Designing a minibinder against an LprI family protein

The target is a lysozyme inhibitor LprI family protein from Aggregatibacter aphrophilus.

Target sequence: MIKYFEKYKVELNKSFKELVKVDENKLVIDSFKKSQILWNKFIIEDCKFMNSPMSLTQGEGYIIVYYECLEGHYNTRIKQINKMVDYIK

Starting binder sequence: DDEEDVEEFDEIQDAAFDALRPLLEVMEELAEKKPGDGDDKDIEKFQKEMDKAVDEYDDVMDKLEKEL

Modelled complex:
């Protein structure tokens, strides 16, 4: 499980590096970095909250949904950056 | 410059990953237990470890937010 998130971290960093390479607007890049900190806080709380009530926390179900929620956020963020890169190119 | 921007983003995500690691480890420990086989002490310990890991994650992000 941890190996998947290390992979997502690497892919996210790669995607941002491409964005910096194609987008010369410093204000956009600075805003994105600040938004990334807020995004990191958001996904933890979002996944905690959306994996809803204690009725699902009788074991592995809560944990699996939490993992899938975090994976979804990482994949979506990577896709967003890659789409932005593609549009600029 | 471009290198500085990439380095700052890498620092943000490295810190996030490092803070996420304890949270993932707690979840992996729970996933190894049989459903309905834990006693109340194990459940309380697990909840406490999860809450601690989330608080530490938020602390790391809050510190980064102040620096940027």
């Amino acid at each position: 499980m941890i190996k998947y998130f290390e992979k997502y971290k690497v892919e996210l960093n790669k995607s941002f590096k491409e964005l910096v390479k194609v987008d010369e607007n410093k204000l956009v890049i600075d805003s994105f970095k600040k938004s990334q900190i807020l995004w990191n806080k958001f996904i933890i709380e979002d996944c905690k909250f959306m994996n809803s009530p204690m009725s699902l926390t009788q074991g592995e179900g809560y944990i699996i949904v939490y993992y899938e929620c975090l994976e979804g956020h990482y994949n979506t963020r990577i896709k967003q950056i890659n789409k932005m890169v593609d549009y600029i190119k | 410059d471009d290198e500085e921007d990439v380095e700052e983003f890498d620092e943000i995500q490295d810190a996030a990953f490092d803070a996420l690691r304890p949270l993932l480890e707690v979840m992996e420990e729970l996933a190894e237990k049989k459903p309905g086989d834990g006693d109340d002490k194990d459940i309380e310990k697990f909840q406490k470890e999860m809450d601690k890991a989330v608080d530490e994650y938020d602390d790391v992000m809050d510190k980064l937010e102040k620096e940027l």

All structures and binding effects described here are computed rather than measured.

The first trial makes the changes F17M/L68S in the binder, and predicted affinity stays about level with the starting design. In the first helix, M17 keeps the phenylalanine's contacts with target F5, E6 and K9 but gives up I2. At the binder's tail, S68 only grazes target I37, where leucine rested. Gains elsewhere, including a salt bridge from binder R21 to target E6, may offset these losses. The parent sequence, meaning the best design so far and the base for each trial, stays the same.

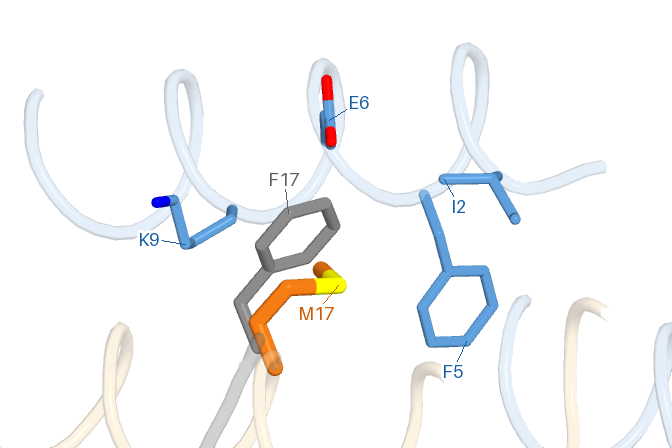
F17M beside target I2, F5, E6 and K9, with the old side chain in gray, the new one in orange and target residues in blue. Dashes in these pictures mark polar contacts in a single prediction; only those that persist from model to model count as bonds in the text.

The binder bearing P35E is predicted to engage the target about as tightly as the parent sequence does. This loop position brushes target Q58 as proline and target E60 as glutamate, so neither residue seems to contribute much. The change is dropped.

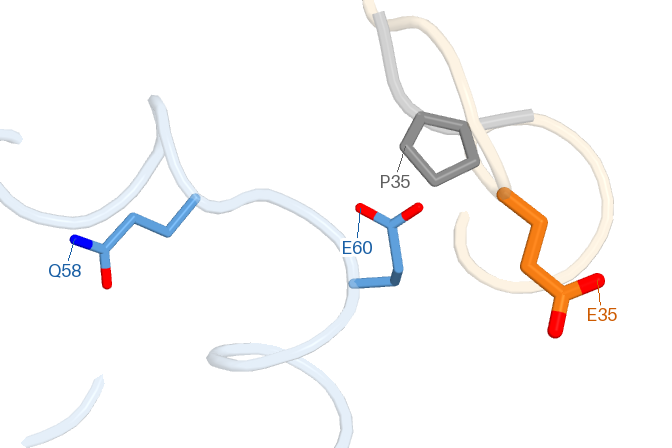
P35E with target Q58 and E60.

For D5E/A31G against the parent sequence, the computed outcome is flat. Binder E5 still lies against target V20 and I29 and pairs with K33, though the salt bridge to K26 goes. Keeping one of the two charge pairs may be enough. Binder position 31 hardly reaches the target as either residue, and neither change is kept.

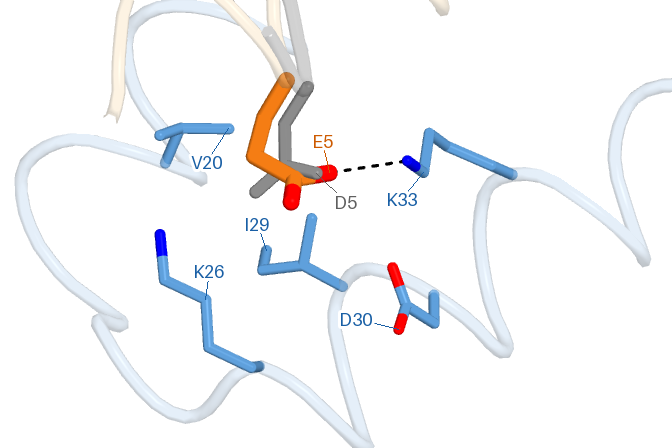
D5E among target V20, K26, I29, D30 and K33.

L24F/M27F appears inconsequential for predicted binding. Binder F24 retains target I2, F5 and Y67 and adds a backbone hydrogen bond with Y67, while F27 keeps target I63 and Y67 and trades Y66 for I64. This hydrophobic patch seems to accept larger rings without rewarding them, and the parent sequence stands.

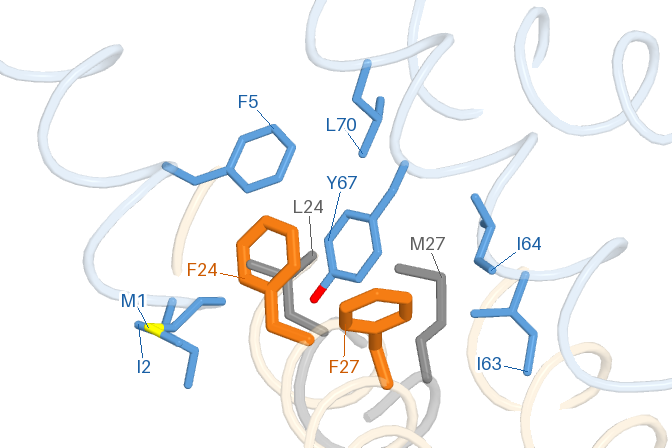
L24F and M27F with target M1, I2, F5, I63, I64, Y67 and L70.

The prediction for R21H/L24I is affinity-enhancing. Binder H21 settles against target I2, which arginine only skimmed, while I24 keeps target Y67 but leaves I2 and F5. Nearby, binder L20 moves from target F5 to I2, and binder E28 meets target I63. This stretch of the first helix may simply sit better, though neither change can be credited alone. Both enter the parent sequence.

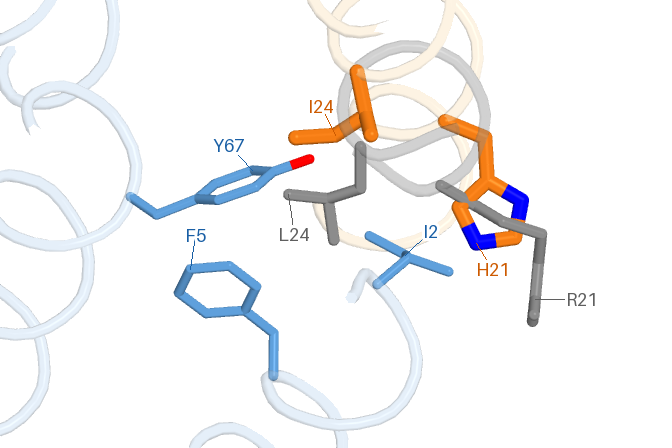
R21H and L24I beside target I2, F5 and Y67.

In the next trial, F17L/E28R is predicted to strengthen binding. Binder L17 holds target F5, E6 and K9 without reaching I2, and R28 loosens the contact with target I63. The gains come from neighbors: binder L20 picks up target F5 and L70, and binder A31 reaches target G59. A smaller residue at position 17 might let the helix settle closer, but the trial does not separate the two changes. Both are carried forward.

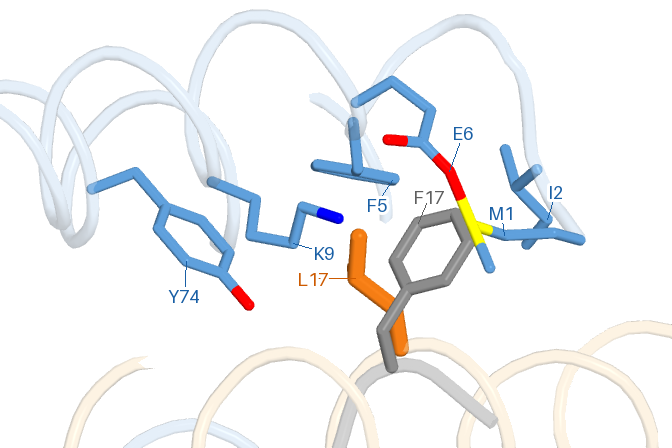
F17L with target M1, I2, F5, E6, K9 and Y74.

With this parent sequence as the baseline, D10E/H21G leaves modelled affinity about where it was. Binder E10 still touches target N13 but loses the hydrogen bond, and G21 all but lets go of target I2. Neither interaction looks essential here, and the changes are set aside.

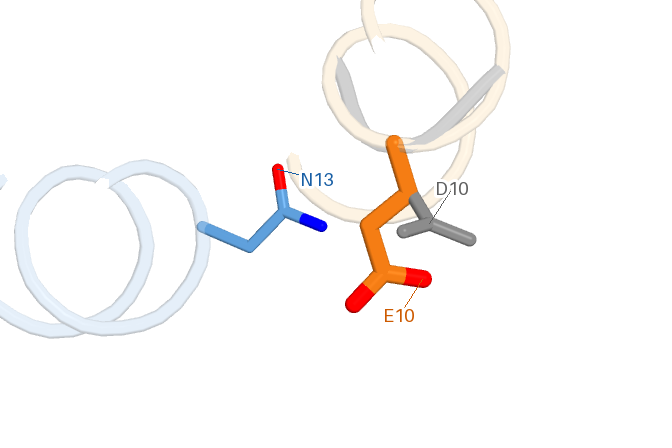
D10E next to target N13.

A binder carrying A16G/L17A is expected to hold the target far less tightly than the parent sequence does. Binder A17 appears too short to reach target F5, E6 and K9, and G16 loses a faint contact with target N40. Binder L20 also leaves target I2 and L70. Lost hydrophobic packing is a likely cause, and glycine may weaken the helix too. The pair is discarded.

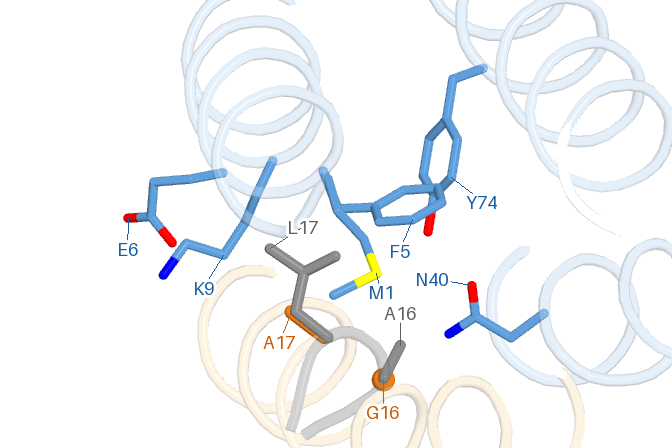
A16G and L17A with target M1, F5, E6, K9, N40 and Y74.

Computed against the parent sequence, L17W/L64V comes out about even. Binder W17 covers the same target residues as leucine and adds I2, while binder L20 loses I2. In the second helix, V64 makes firmer contact with target I37. Position 17 seems to have room for a large ring, but the pair brings no clear gain and is not kept.

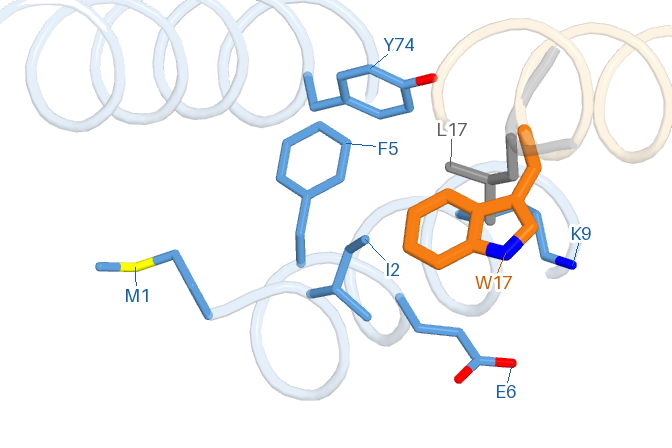
L17W among target M1, I2, F5, E6, K9 and Y74.

I12H/D58Q appears to make little difference to modelled binding. Binder Q58 removes a negative charge close to target E45 and forms hydrogen bonds to E45 and the backbone of K41. Binder H12, however, gives up most of isoleucine's contact with target I37. A gain and a loss may cancel, or both may be small. The parent sequence is unchanged.

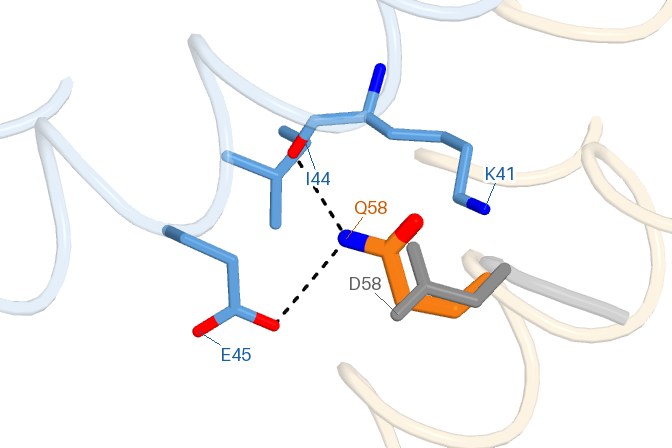
D58Q beside target K41, I44 and E45.

E65Q/L68K registers as affinity-reducing in the prediction. Binder E65 lay against target I37, and L68 against target K33, K34 and I37. Neither replacement keeps a stable contact, and the binder shifts on the target. Since serine at position 68 was tolerated in an earlier background, the trouble may be less the missing leucine than added positive charge near two target lysines. Both changes are dropped.

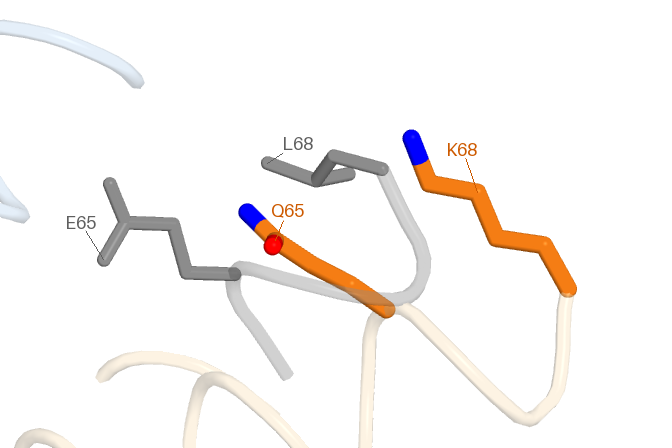
E65Q and L68K, with the old binder laid onto the new pose.

D5E/F9D is predicted to weaken binding greatly. Binder F9 nestled among target L12, N13, F16, F32 and Q36, whereas D9 reaches only F16. Binder E5 also lacks the salt bridges to target K26 and K33. D5E was tolerated earlier, so the likelier culprit is the charge replacing a ring in a largely hydrophobic pocket. The parent sequence stays.

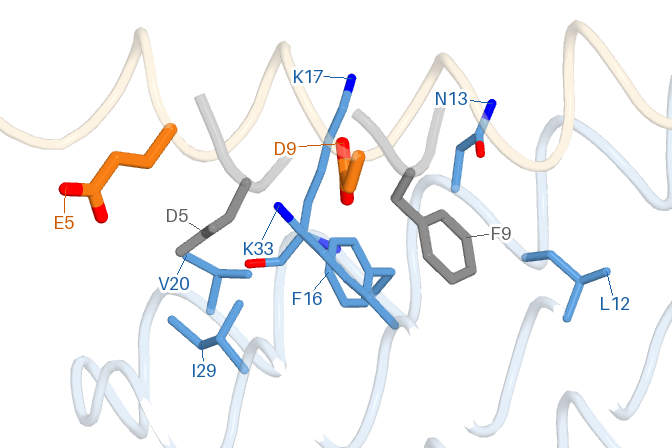
D5E and F9D with target L12, N13, F16, K17, V20, I29 and K33.

Relative to the parent sequence, D1R lowers predicted affinity. The aspartate at the binder's N-terminus scarcely met target K26, but arginine lies against it. Repulsion between the two positive charges is a plausible explanation, and the change is rejected.

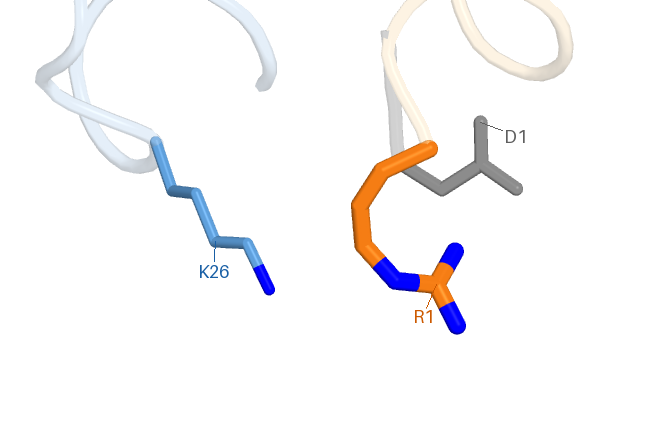
D1R next to target K26.

The binder with D5Y/Q13I is modelled as engaging the target much less tightly than the parent sequence. Binder Y5 touches target V20 and I29 but cannot form the salt bridges to K26 and K33. Binder I13 loses glutamine's hydrogen bonds to target Q36 and N40, and binder F9 slips away from target L12, N13 and Q36. These polar links may help seat the helix, a job the new hydrophobic contacts do not seem to take over. Neither change is retained.

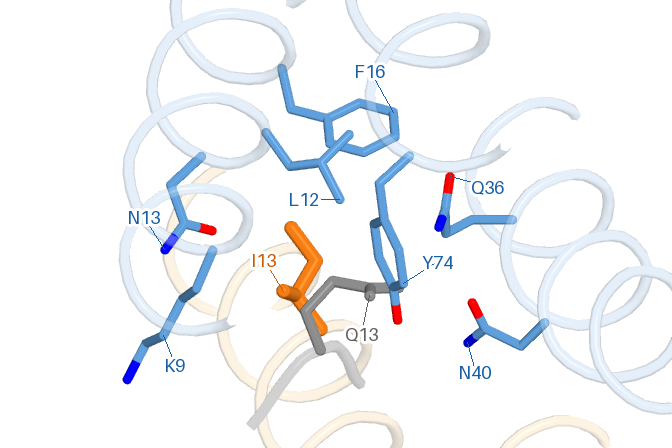
Q13I among target K9, L12, N13, F16, Q36, N40 and Y74.

For F9Y/E65K versus the parent sequence, the computed outcome is strongly negative. Binder Y9 keeps the ring's contacts and adds a hydrogen bond to target Q36, and K65 still touches target I37, although binder L68 loses target K33 and K34. The contacts do not explain so large a drop. Burying a hydroxyl could be costly, as could reversing a charge near the target's lysines. The pair is discarded.

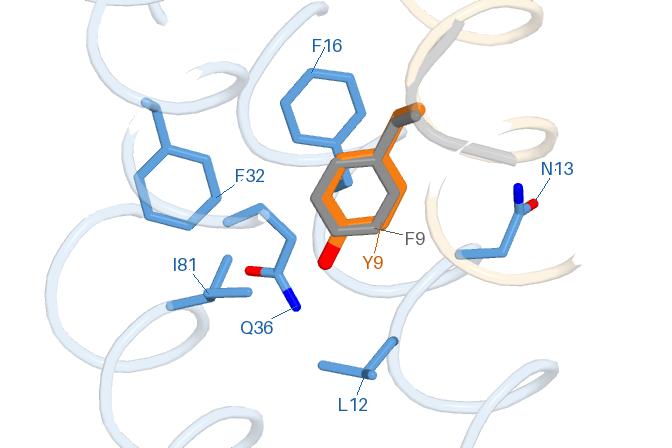
F9Y with target L12, N13, F16, F32, Q36 and I81.

K34L, in the binder's loop, appears beneficial to predicted binding. Neither lysine nor leucine makes lasting contact with the target, so the effect is probably indirect, perhaps through how the loop positions the two helices. Binder R28 gains a salt bridge to target E60 and binder M50 meets target K48. Meanwhile binder L20 leaves target I2, and binder Y57 loses its hydrogen bond to the backbone of target N40. K34L joins the parent sequence.

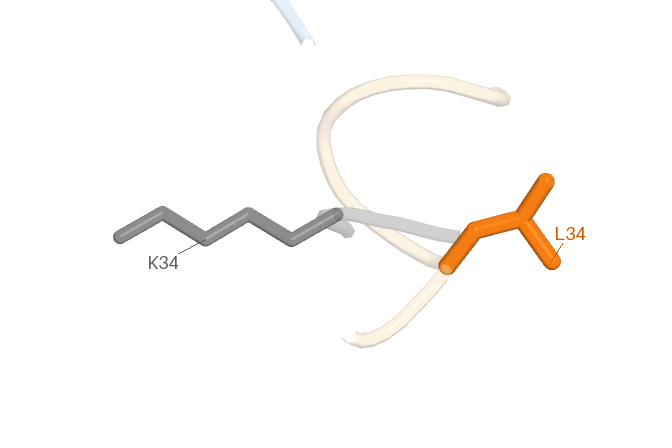
K34L in the binder, with no target residue close enough to be drawn.

The computed verdict on L17F/M61Q is affinity-reducing. Binder F17 keeps leucine's partners and adds target Y74, while Q61 keeps target N40 and K41, adding I37 and a hydrogen bond to N40. Binder L68 does lose target I37, but the contacts offer no clear explanation, and gaining some is no guarantee of a better prediction. The changes are not kept.

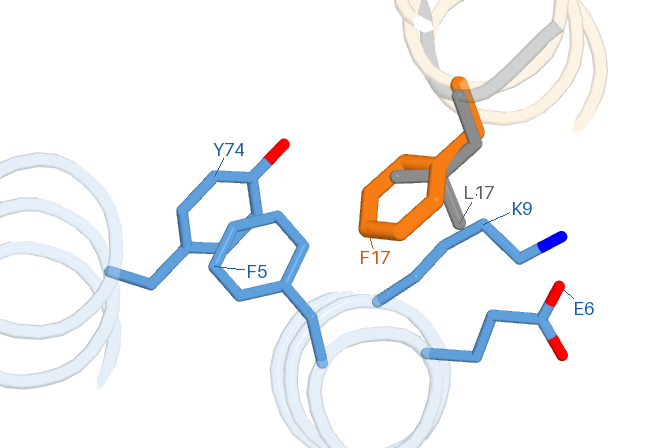
L17F beside target F5, E6, K9 and Y74.

The best design overall carries F17L/R21H/L24I/E28R/K34L. It is predicted to bind far better than the starting design, and its interface is modelled with confidence.

Final binder sequence: DDEEDVEEFDEIQDAALDALHPLIEVMRELAEKLPGDGDDKDIEKFQKEMDKAVDEYDDVMDKLEKEL

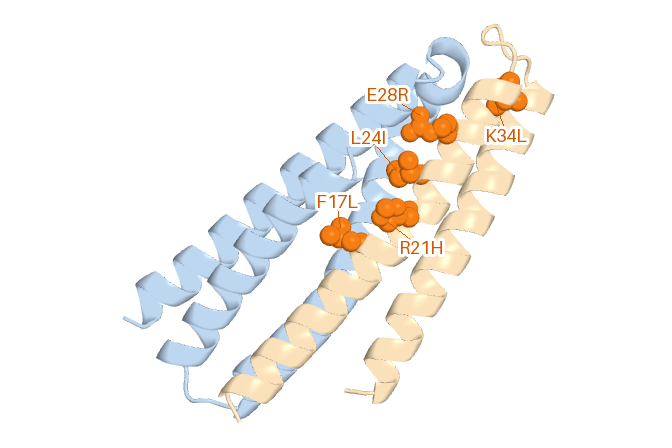
The whole final complex, with the target in pale blue, the binder in pale orange and side chains that differ from the start as orange spheres.

The predictions favor a binder whose first helix combines hydrophobic anchors with well-placed polar groups. Binder F9 fills the pocket around target L12, F16 and F32, Q13 hydrogen bonds to target Q36 and N40, and an acidic residue at position 5 pairs with target K33. Position 17 suits a substantial hydrophobic side chain against target F5, E6 and K9: the best design has leucine, and methionine and tryptophan are tolerated. Further along, binder L20, I24 and M27 cover the patch formed by target I2, Y62, Y66, Y67 and L70, with no evident benefit from rings at 24 and 27. Binder R28 pairs with target E60, and leucine at binder position 34 helps without a steady contact of its own. The second helix and tail lie along target I37, N40, K41, I44 and K48.

The predictions disfavor arginine at binder position 1, beside target K26. On the less direct evidence of paired changes, they also disfavor lysine at 65 or 68, a charge or hydroxyl at 9, shrinking 16 and 17 together, and trading the polar partners at 5 and 13 for hydrophobic ones.